Q: The target is a bacterial (2Fe-2S) ferredoxin domain-containing protein, and the binder is a 77-residue minibinder. How does the starting design sit?

Target: MAFTGTECTHHIFLCVNERGCECSQAGAAEESWQFLKKRIVELGLAEKVNRSKTVCLRICANGPIAVVYPEGVWYHSCTPEVLESILQQHILRGTPVAKYNLLTNDLGTGAASRSSSPTLTVVPGHLANDS

Starting design: SHEFNVEFDPDITRRDIHRSMRFHILIHRRIREKLPNADATVTMRLRREGDLYIIRITVKRGNEVRVYELAVLPDDQ

Folding the sequences together gives this model.
């Protein structure tokens, strides 16, 4: 079955300030979201990069938070400037932006690493049904 | 060998299905690339909770099971 997304190479989830997330000022995450949507189109990436908003439940110190799949790279401080770096360096050139890497949870290897503990979670990559 | 399963709760729309399949294909491709000789089962289950669209991915490899959930807001254009 052919889907329109068969050329998709990456998916970016951006955590927006909803449901009590205080990781960024109100409006800052929405500004980053609007930038991300527009910039993906401007760079000709609409068929290769998909994006979605996610909720964040009070775990986003140093927000806005973004996660890029398939590598499972979590980024902090995702202002429009940082998102531009992610698009240019990680997406277009294949090199994650280490300066803003919060943690990596690559589903293909099953390995997880943290650069330092963010507070809680909520859309944790590997804890949802672990007892 | 790899097994690819997608499950939808009744309230999931056709648009939700199409969007999620792109993501699931991406994850499945990554697992095949990184673990070509492993037996792995990847199941993605989609459900709604109110206005949230929940993606639950289960990756089983031998005796190891990892479960991930993402709570996604409706896509705005």
């Amino acid at each position: 079955m052919a889907f329109t997304g068969t050329e998709c190479t990456h998916h970016i989830f951006l955590c927006v300030n909803e449901r009590g997330c205080e990781c960024s000022q109100a409006g800052a995450a929405e500004e980053s979201w609007q930038f991300l949507k527009k910039r993906i189109v401007e760079l000709g990436l609409a068929e290769k990069v998909n994006r979605s908003k996610t909720v964040c439940l009070r775990i986003c110190a140093n927000g806005p938070i973004a996660v890029v799949y398939p590598e499972g790279v979590w980024y902090h401080s995702c202002t429009p400037e940082v998102l531009e770096s992610i698009l240019q360096q990680h997406i277009l050139r294949g090199t994650p932006v280490a300066k803003y890497n919060l943690l990596t949870n690559d589903l293909g290897t099953g390995a997880a690493s943290r650069s330092s503990s963010p507070t809680l979670t909520v859309v944790p990559g590997h804890l949802a049904n672990d007892s | 060998s790899h097994e690819f399963n997608v499950e939808f709760d009744p309230d999931i729309t056709r648009r939700d299905i199409h969007r999620s399949m792109r993501f699931h294909i991406l994850i499945h491709r990554r697992i095949r690339e990184k673990l070509p000789n492993a037996d792995a089962t990847v199941t993605m289950r989609l459900r709604r909770e109110g206005d949230l669209y929940i993606i639950r991915i289960t990756v089983k490899r031998g005796n190891e099971v990892r479960v991930y959930e993402l709570a996604v807001l409706p896509d705005d254009q």

A: All structures and outcomes here are computed predictions, not measurements. The binder mainly uses helix 1 and strand 4. On the helix, Phe23 rests against target His11, Phe13 and Tyr69, while Leu26 covers target Cys8 through His11. On the strand, Tyr68 meets target Leu107, and Leu70 and Val72 meet target Phe13. Binder Ala71 and Leu73 form backbone hydrogen bonds with target Val55 and Lys53, respectively.

Q: What does I54V+Y68F do in the first trial?

A: It is predicted to bind better and becomes the running best. Without the hydroxyl, binder Phe68 keeps target Leu107 and adds target Tyr69 as the pose shifts. Position 54, on strand 3, has no steady contact before or after. A nonpolar ring may suit this hydrophobic patch, though neither replacement is tested alone.

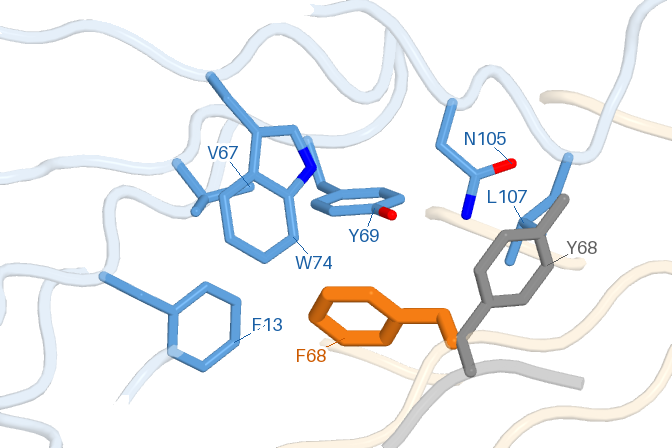
Y68F near target Phe13, Tyr69, Trp74 and Leu107, with the old side chain gray, the new one orange and target residues blue. These views use one predicted model apiece and draw its polar contacts as dashes; the description keeps to bonds found in a majority of the models.

Q: What about A71S+Q77N?

A: Predicted binding is about the same, so the running best stays. The pose shifts, but binder Ser71 retains the bond to target Val55, which needs only backbone atoms. At the binder's tail, Asn77 just grazes target Arg51, where Gln77 has no steady partner.

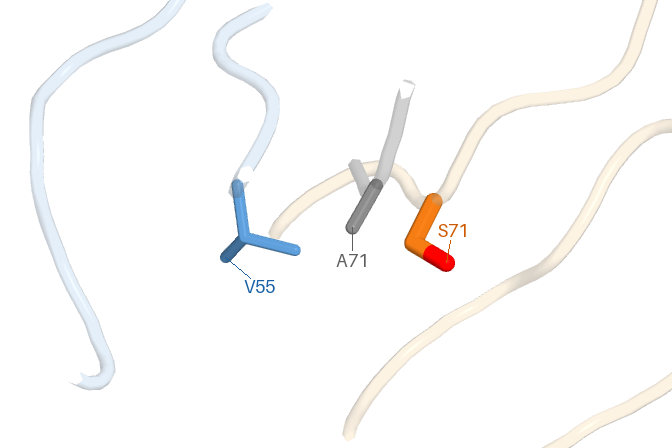
A71S beside target Val55.

Q: And R66K+V67I, on strand 4?

A: The pair is predicted to stabilize the complex and is carried forward. In a shifted pose, binder Lys66 gives up arginine's hydrogen bond to target Asn105, keeps one to the target's Asp106 backbone, and leans on target Leu107. Binder Ile67 makes a backbone hydrogen bond to target Asn105, which valine only brushes. Either replacement could be responsible.

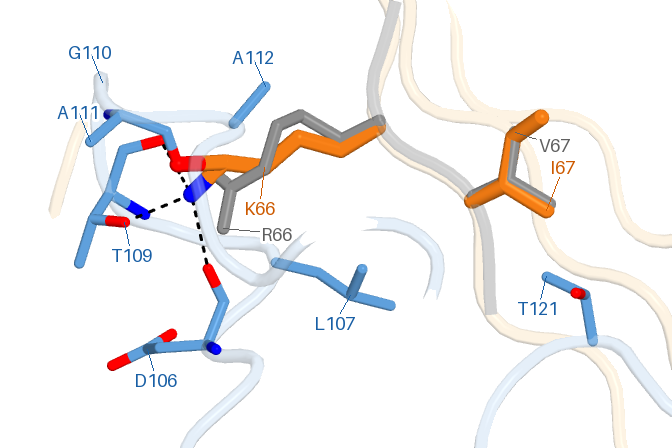
R66K+V67I near target Asp106, Leu107 and Gly110.

Q: How does K66R+F68Y fare?

A: It is predicted to bind far worse and is dropped. The pose shifts, and binder Arg66 trades target Asp106 and Leu107 for Gly110. Binder Tyr68 keeps target Leu107 and hydrogen-bonds to Asn105, but leaves Phe13 and Tyr69. The new polar contact may be poor compensation for lost aromatic packing.

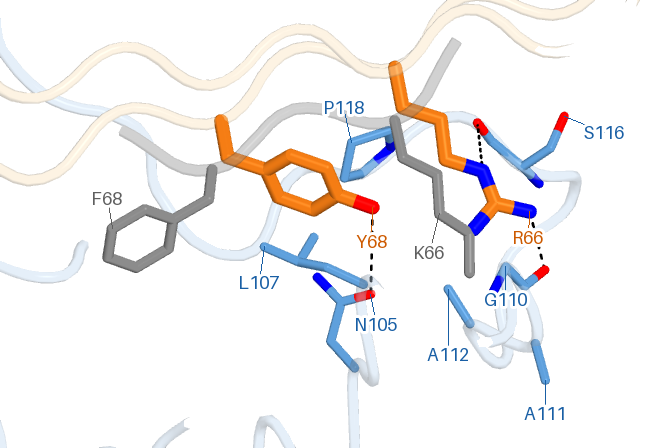
K66R+F68Y near target Asn105, Leu107 and Gly110.

Q: What happens with R47E+V59P?

A: Predicted binding is worse, and the running best stands. The binder adopts a different pose, losing the light contacts of its Arg47 (strand 2) with target Leu127 and its Val59 (strand 3) with target Leu107. Proline lacks a backbone NH and may disturb the strand, although the charge reversal could also matter.

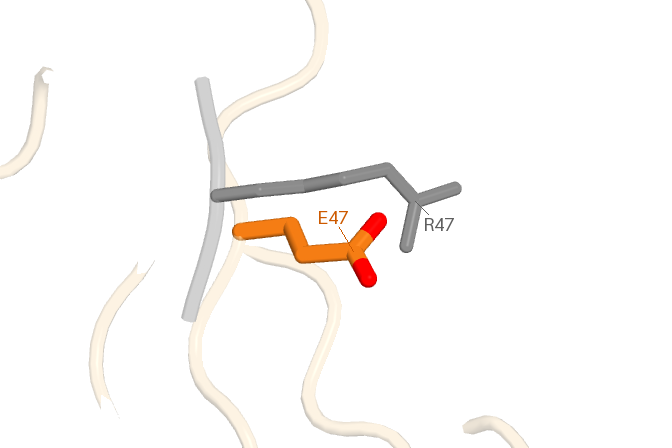
R47E, with no target residue close enough to be drawn.

Q: And R22F+V59I?

A: This pair is predicted to destabilize the complex and is not kept. Binder Phe22, on helix 1, lies against target Phe3 through Gly5, and binder Ile59 against target Leu107, both firming up faint contacts. However, binder Arg29 loses its hydrogen bond to target Thr6, and binder Phe68 loses target Phe13. Those losses may outweigh the local gains.

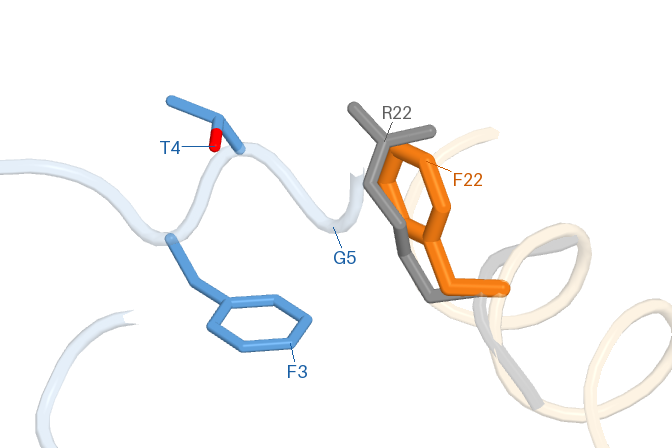
R22F beside target Phe3, Thr4 and Gly5.

Q: What does L35A+K66R do?

A: The variant is predicted to bind worse and is set aside. In a binder loop, the shorter Ala35 scarcely reaches target Gly108, which leucine covers. Binder Arg66 exchanges target Asp106 and Leu107 for a hydrogen bond to Asn105. Both thin the packing on this target loop, a plausible cost despite new contacts elsewhere.

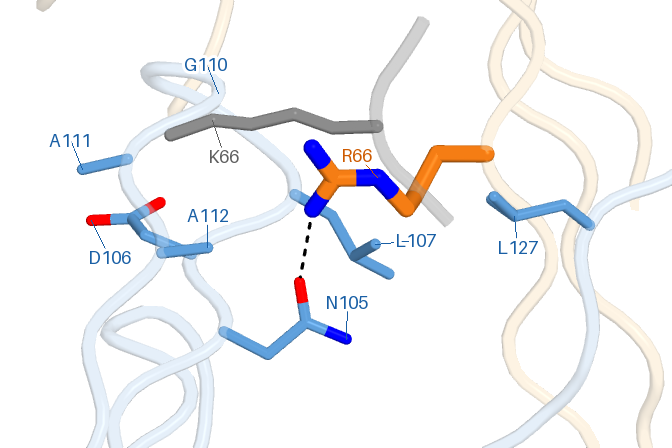
K66R near target Asn105, Asp106 and Leu107.

Q: How about L26E+I27K, on helix 1?

A: They are predicted to destabilize the complex greatly and are discarded. In the running best, binder Leu26 covers target Cys8 through His11, and binder Ile27 touches target Leu107. The variant cannot be placed reliably, so its contacts are unknown, but burying charges at these nonpolar positions is probably costly.

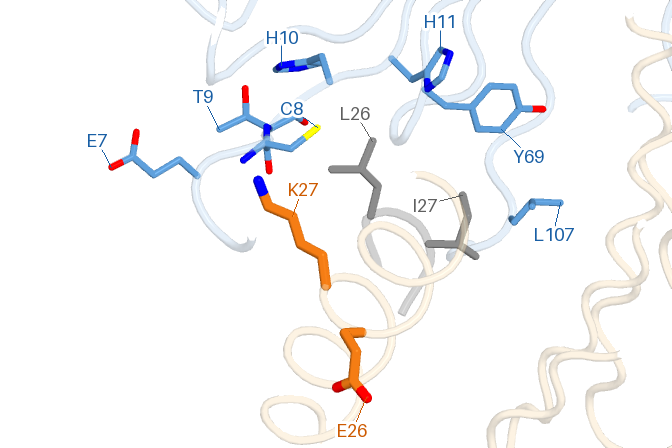
L26E+I27K laid onto the earlier pose, near target Cys8 through His11, Tyr69 and Leu107.

Q: What comes of R29Y+R30S, on the same helix?

A: Predicted stability hardly changes, and the running best stays. In a different pose, binder Tyr29 rests on target Thr4 and Gly5, replacing arginine's hydrogen bonds to the target backbone at Thr6 and Cys8. Binder Ser30 loses the salt bridge to target Asp106 and the packing on Pro70 and Glu71. The contacts do not explain why this costs so little.

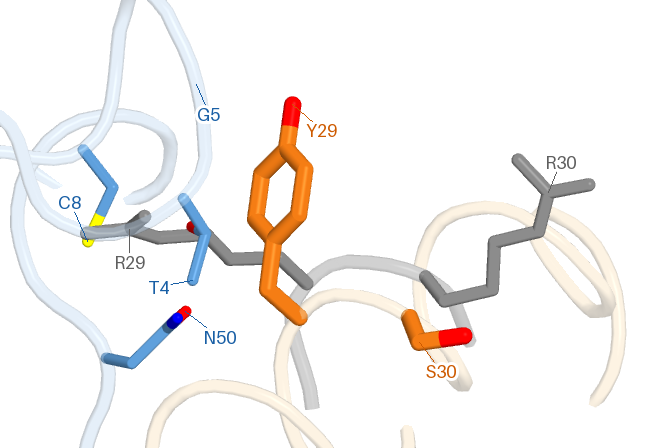
R29Y+R30S near target Thr4, Gly5 and Cys8.

Q: And R29Y alone?

A: It is predicted to bind about as well as the running best and is not adopted. The pose again differs, with binder Tyr29 against target Thr4 and both hydrogen bonds gone. Those bonds therefore seem replaceable.

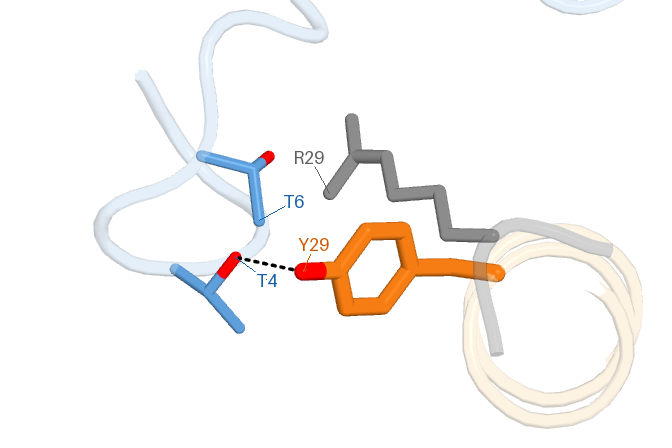
R29Y near target Thr4 and Thr6.

Q: What does D76E do, in the binder's tail?

A: It leaves predicted binding essentially level and is not kept. The longer Glu76 retains the salt bridge to target Lys53, but swaps the one to target Lys37 for packing and a hydrogen bond with target Trp33. That looks like an even trade.

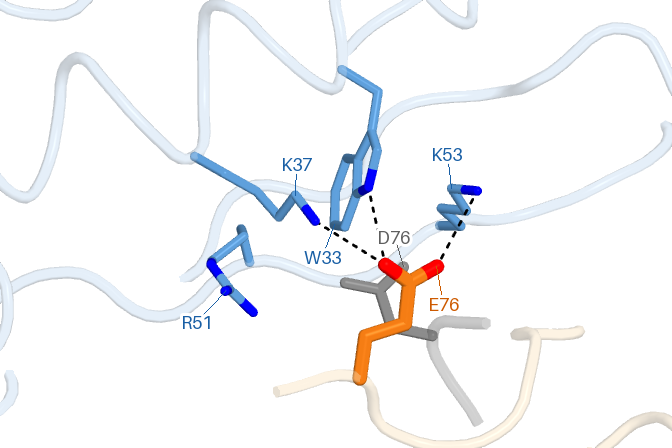
D76E among target Trp33, Lys37, Arg51 and Lys53.

Q: How does H28K+F68Y turn out?

A: Far worse binding is predicted, so the running best stands. Binder His28, on helix 1, has no steady contact to lose, whereas binder Phe68 nestles against target Phe13, Tyr69 and Leu107. No trustworthy pose emerges for the variant. Both trials restoring Tyr68 fare very poorly, suggesting its hydroxyl is unwelcome, though each includes another replacement.

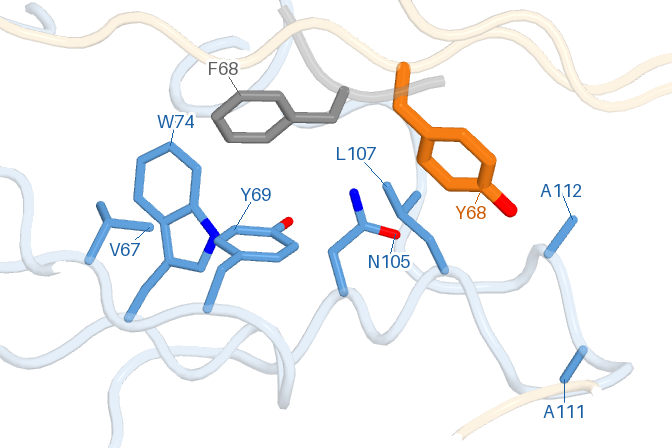
F68Y laid onto the earlier pose, near target Tyr69, Trp74 and Leu107.

Q: What about R47W+E69D?

A: The pair is predicted to destabilize the complex and is dropped. Binder Trp47 loses arginine's slight touch on target Leu127. On strand 4, Glu69 pairs its backbone with target Leu120 and touches Thr121, whereas Asp69 meets target Pro124 and Gly125. Aspartate generally suits strands less well, which may contribute to the lost pairing.

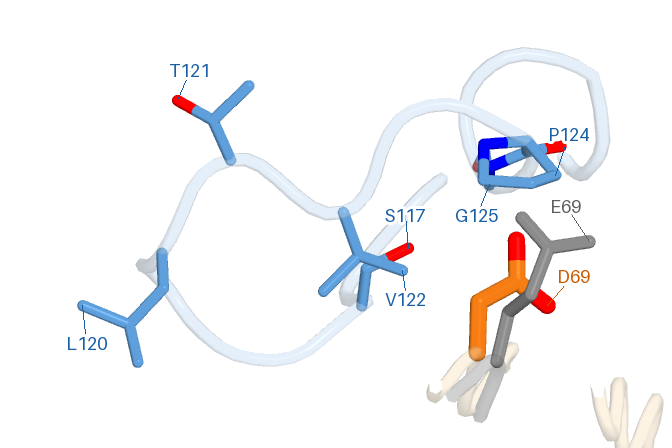
E69D near target Leu120, Thr121, Pro124 and Gly125.

Q: And I27T+V59M?

A: This variant is predicted to bind far worse and is rejected. It sits differently, and neither new side chain keeps its predecessor's contact with target Leu107. Both trials that make binder position 27 polar do badly, consistent with a need for hydrophobic bulk there, but neither isolates it.

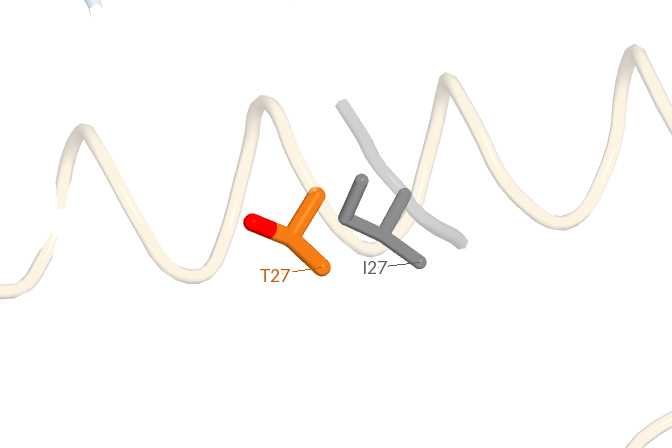
I27T, with no target residue close enough to be drawn.

Q: What happens with H2N, near the binder's amino terminus?

A: It is predicted to stabilize the complex and joins the running best. Neither histidine nor asparagine makes steady target contact from this loop. Elsewhere, binder Arg22, Leu35 and Leu73 gain packing on target Cys8, Thr109 and Glu18, respectively, while binder Arg29 loses its bond to target Thr6. The effect seems indirect, and the contacts do not show how it arises.

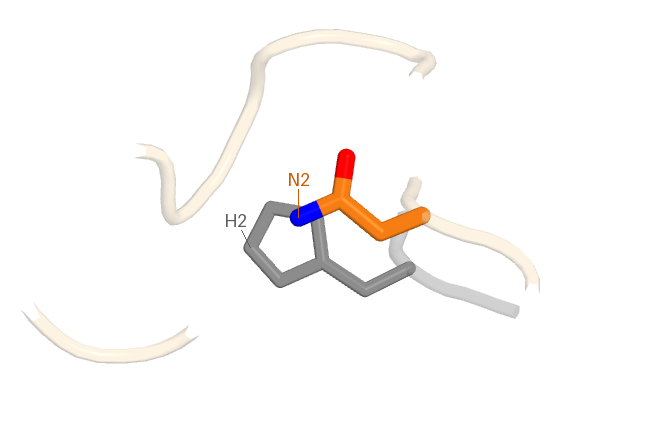
H2N, with no target residue close enough to be drawn.

Q: How does R22W+L26V fare?

A: Predicted binding is much the same, so the running best stays. As the pose shifts, binder position 22 moves from target Cys8 to Phe3, and the smaller Val26 loses leucine's contacts. Binder Ile27 also leaves target Tyr69 and Leu107. The large tryptophan ring might compensate, but that is uncertain.

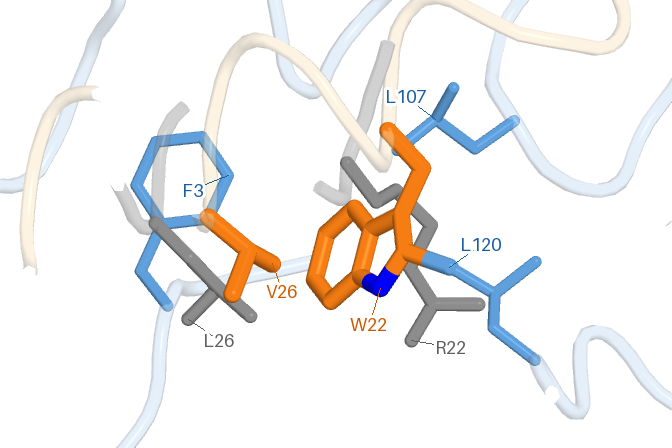
R22W+L26V with target Phe3, Leu107 and Leu120.

Q: Which design is best overall?

A: The one carrying H2N+I54V+R66K+V67I+Y68F. It is predicted to bind far better than the start, with a confidently modelled interface.

Final design: SNEFNVEFDPDITRRDIHRSMRFHILIHRRIREKLPNADATVTMRLRREGDLYVIRITVKRGNEVKIFELAVLPDDQ

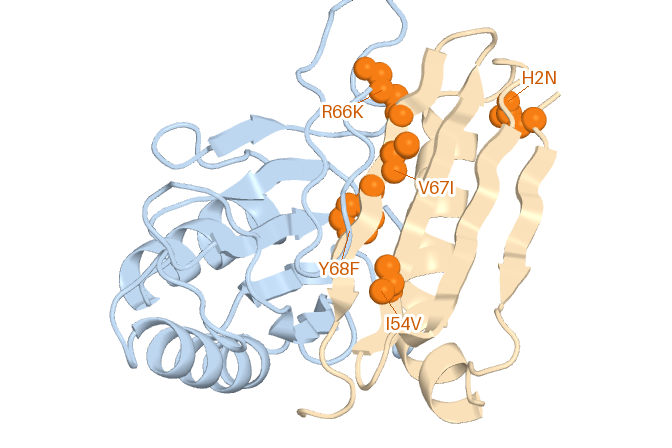
The whole final complex, target pale blue and binder pale orange, with side chains that differ from the start as orange spheres.

Q: What does this target want from a binder?

A: The predictions favor nonpolar cover over target Phe13, Tyr69, Trp74 and Leu107. Binder Phe23 and Ile27 supply it from the helix, and Phe68, Leu70 and Val72 from strand 4, although positions 23, 70 and 72 are never varied. They also favor binder Lys66 with Ile67 along the target's Asn105 to Leu107 loop, and binder Asn2 away from the interface. At the edge, binder Leu73 pairs its backbone with target Lys53, either acidic side chain serves at binder position 76, and positions 29 and 30 tolerate change.

On the binder, the predictions argue against tyrosine at 68, charges at 26 and 27 together, threonine at 27, proline at 59 and aspartate at 69. Each of these cautions rests on paired replacements, and the most consistent is to keep positions 27 and 68 nonpolar.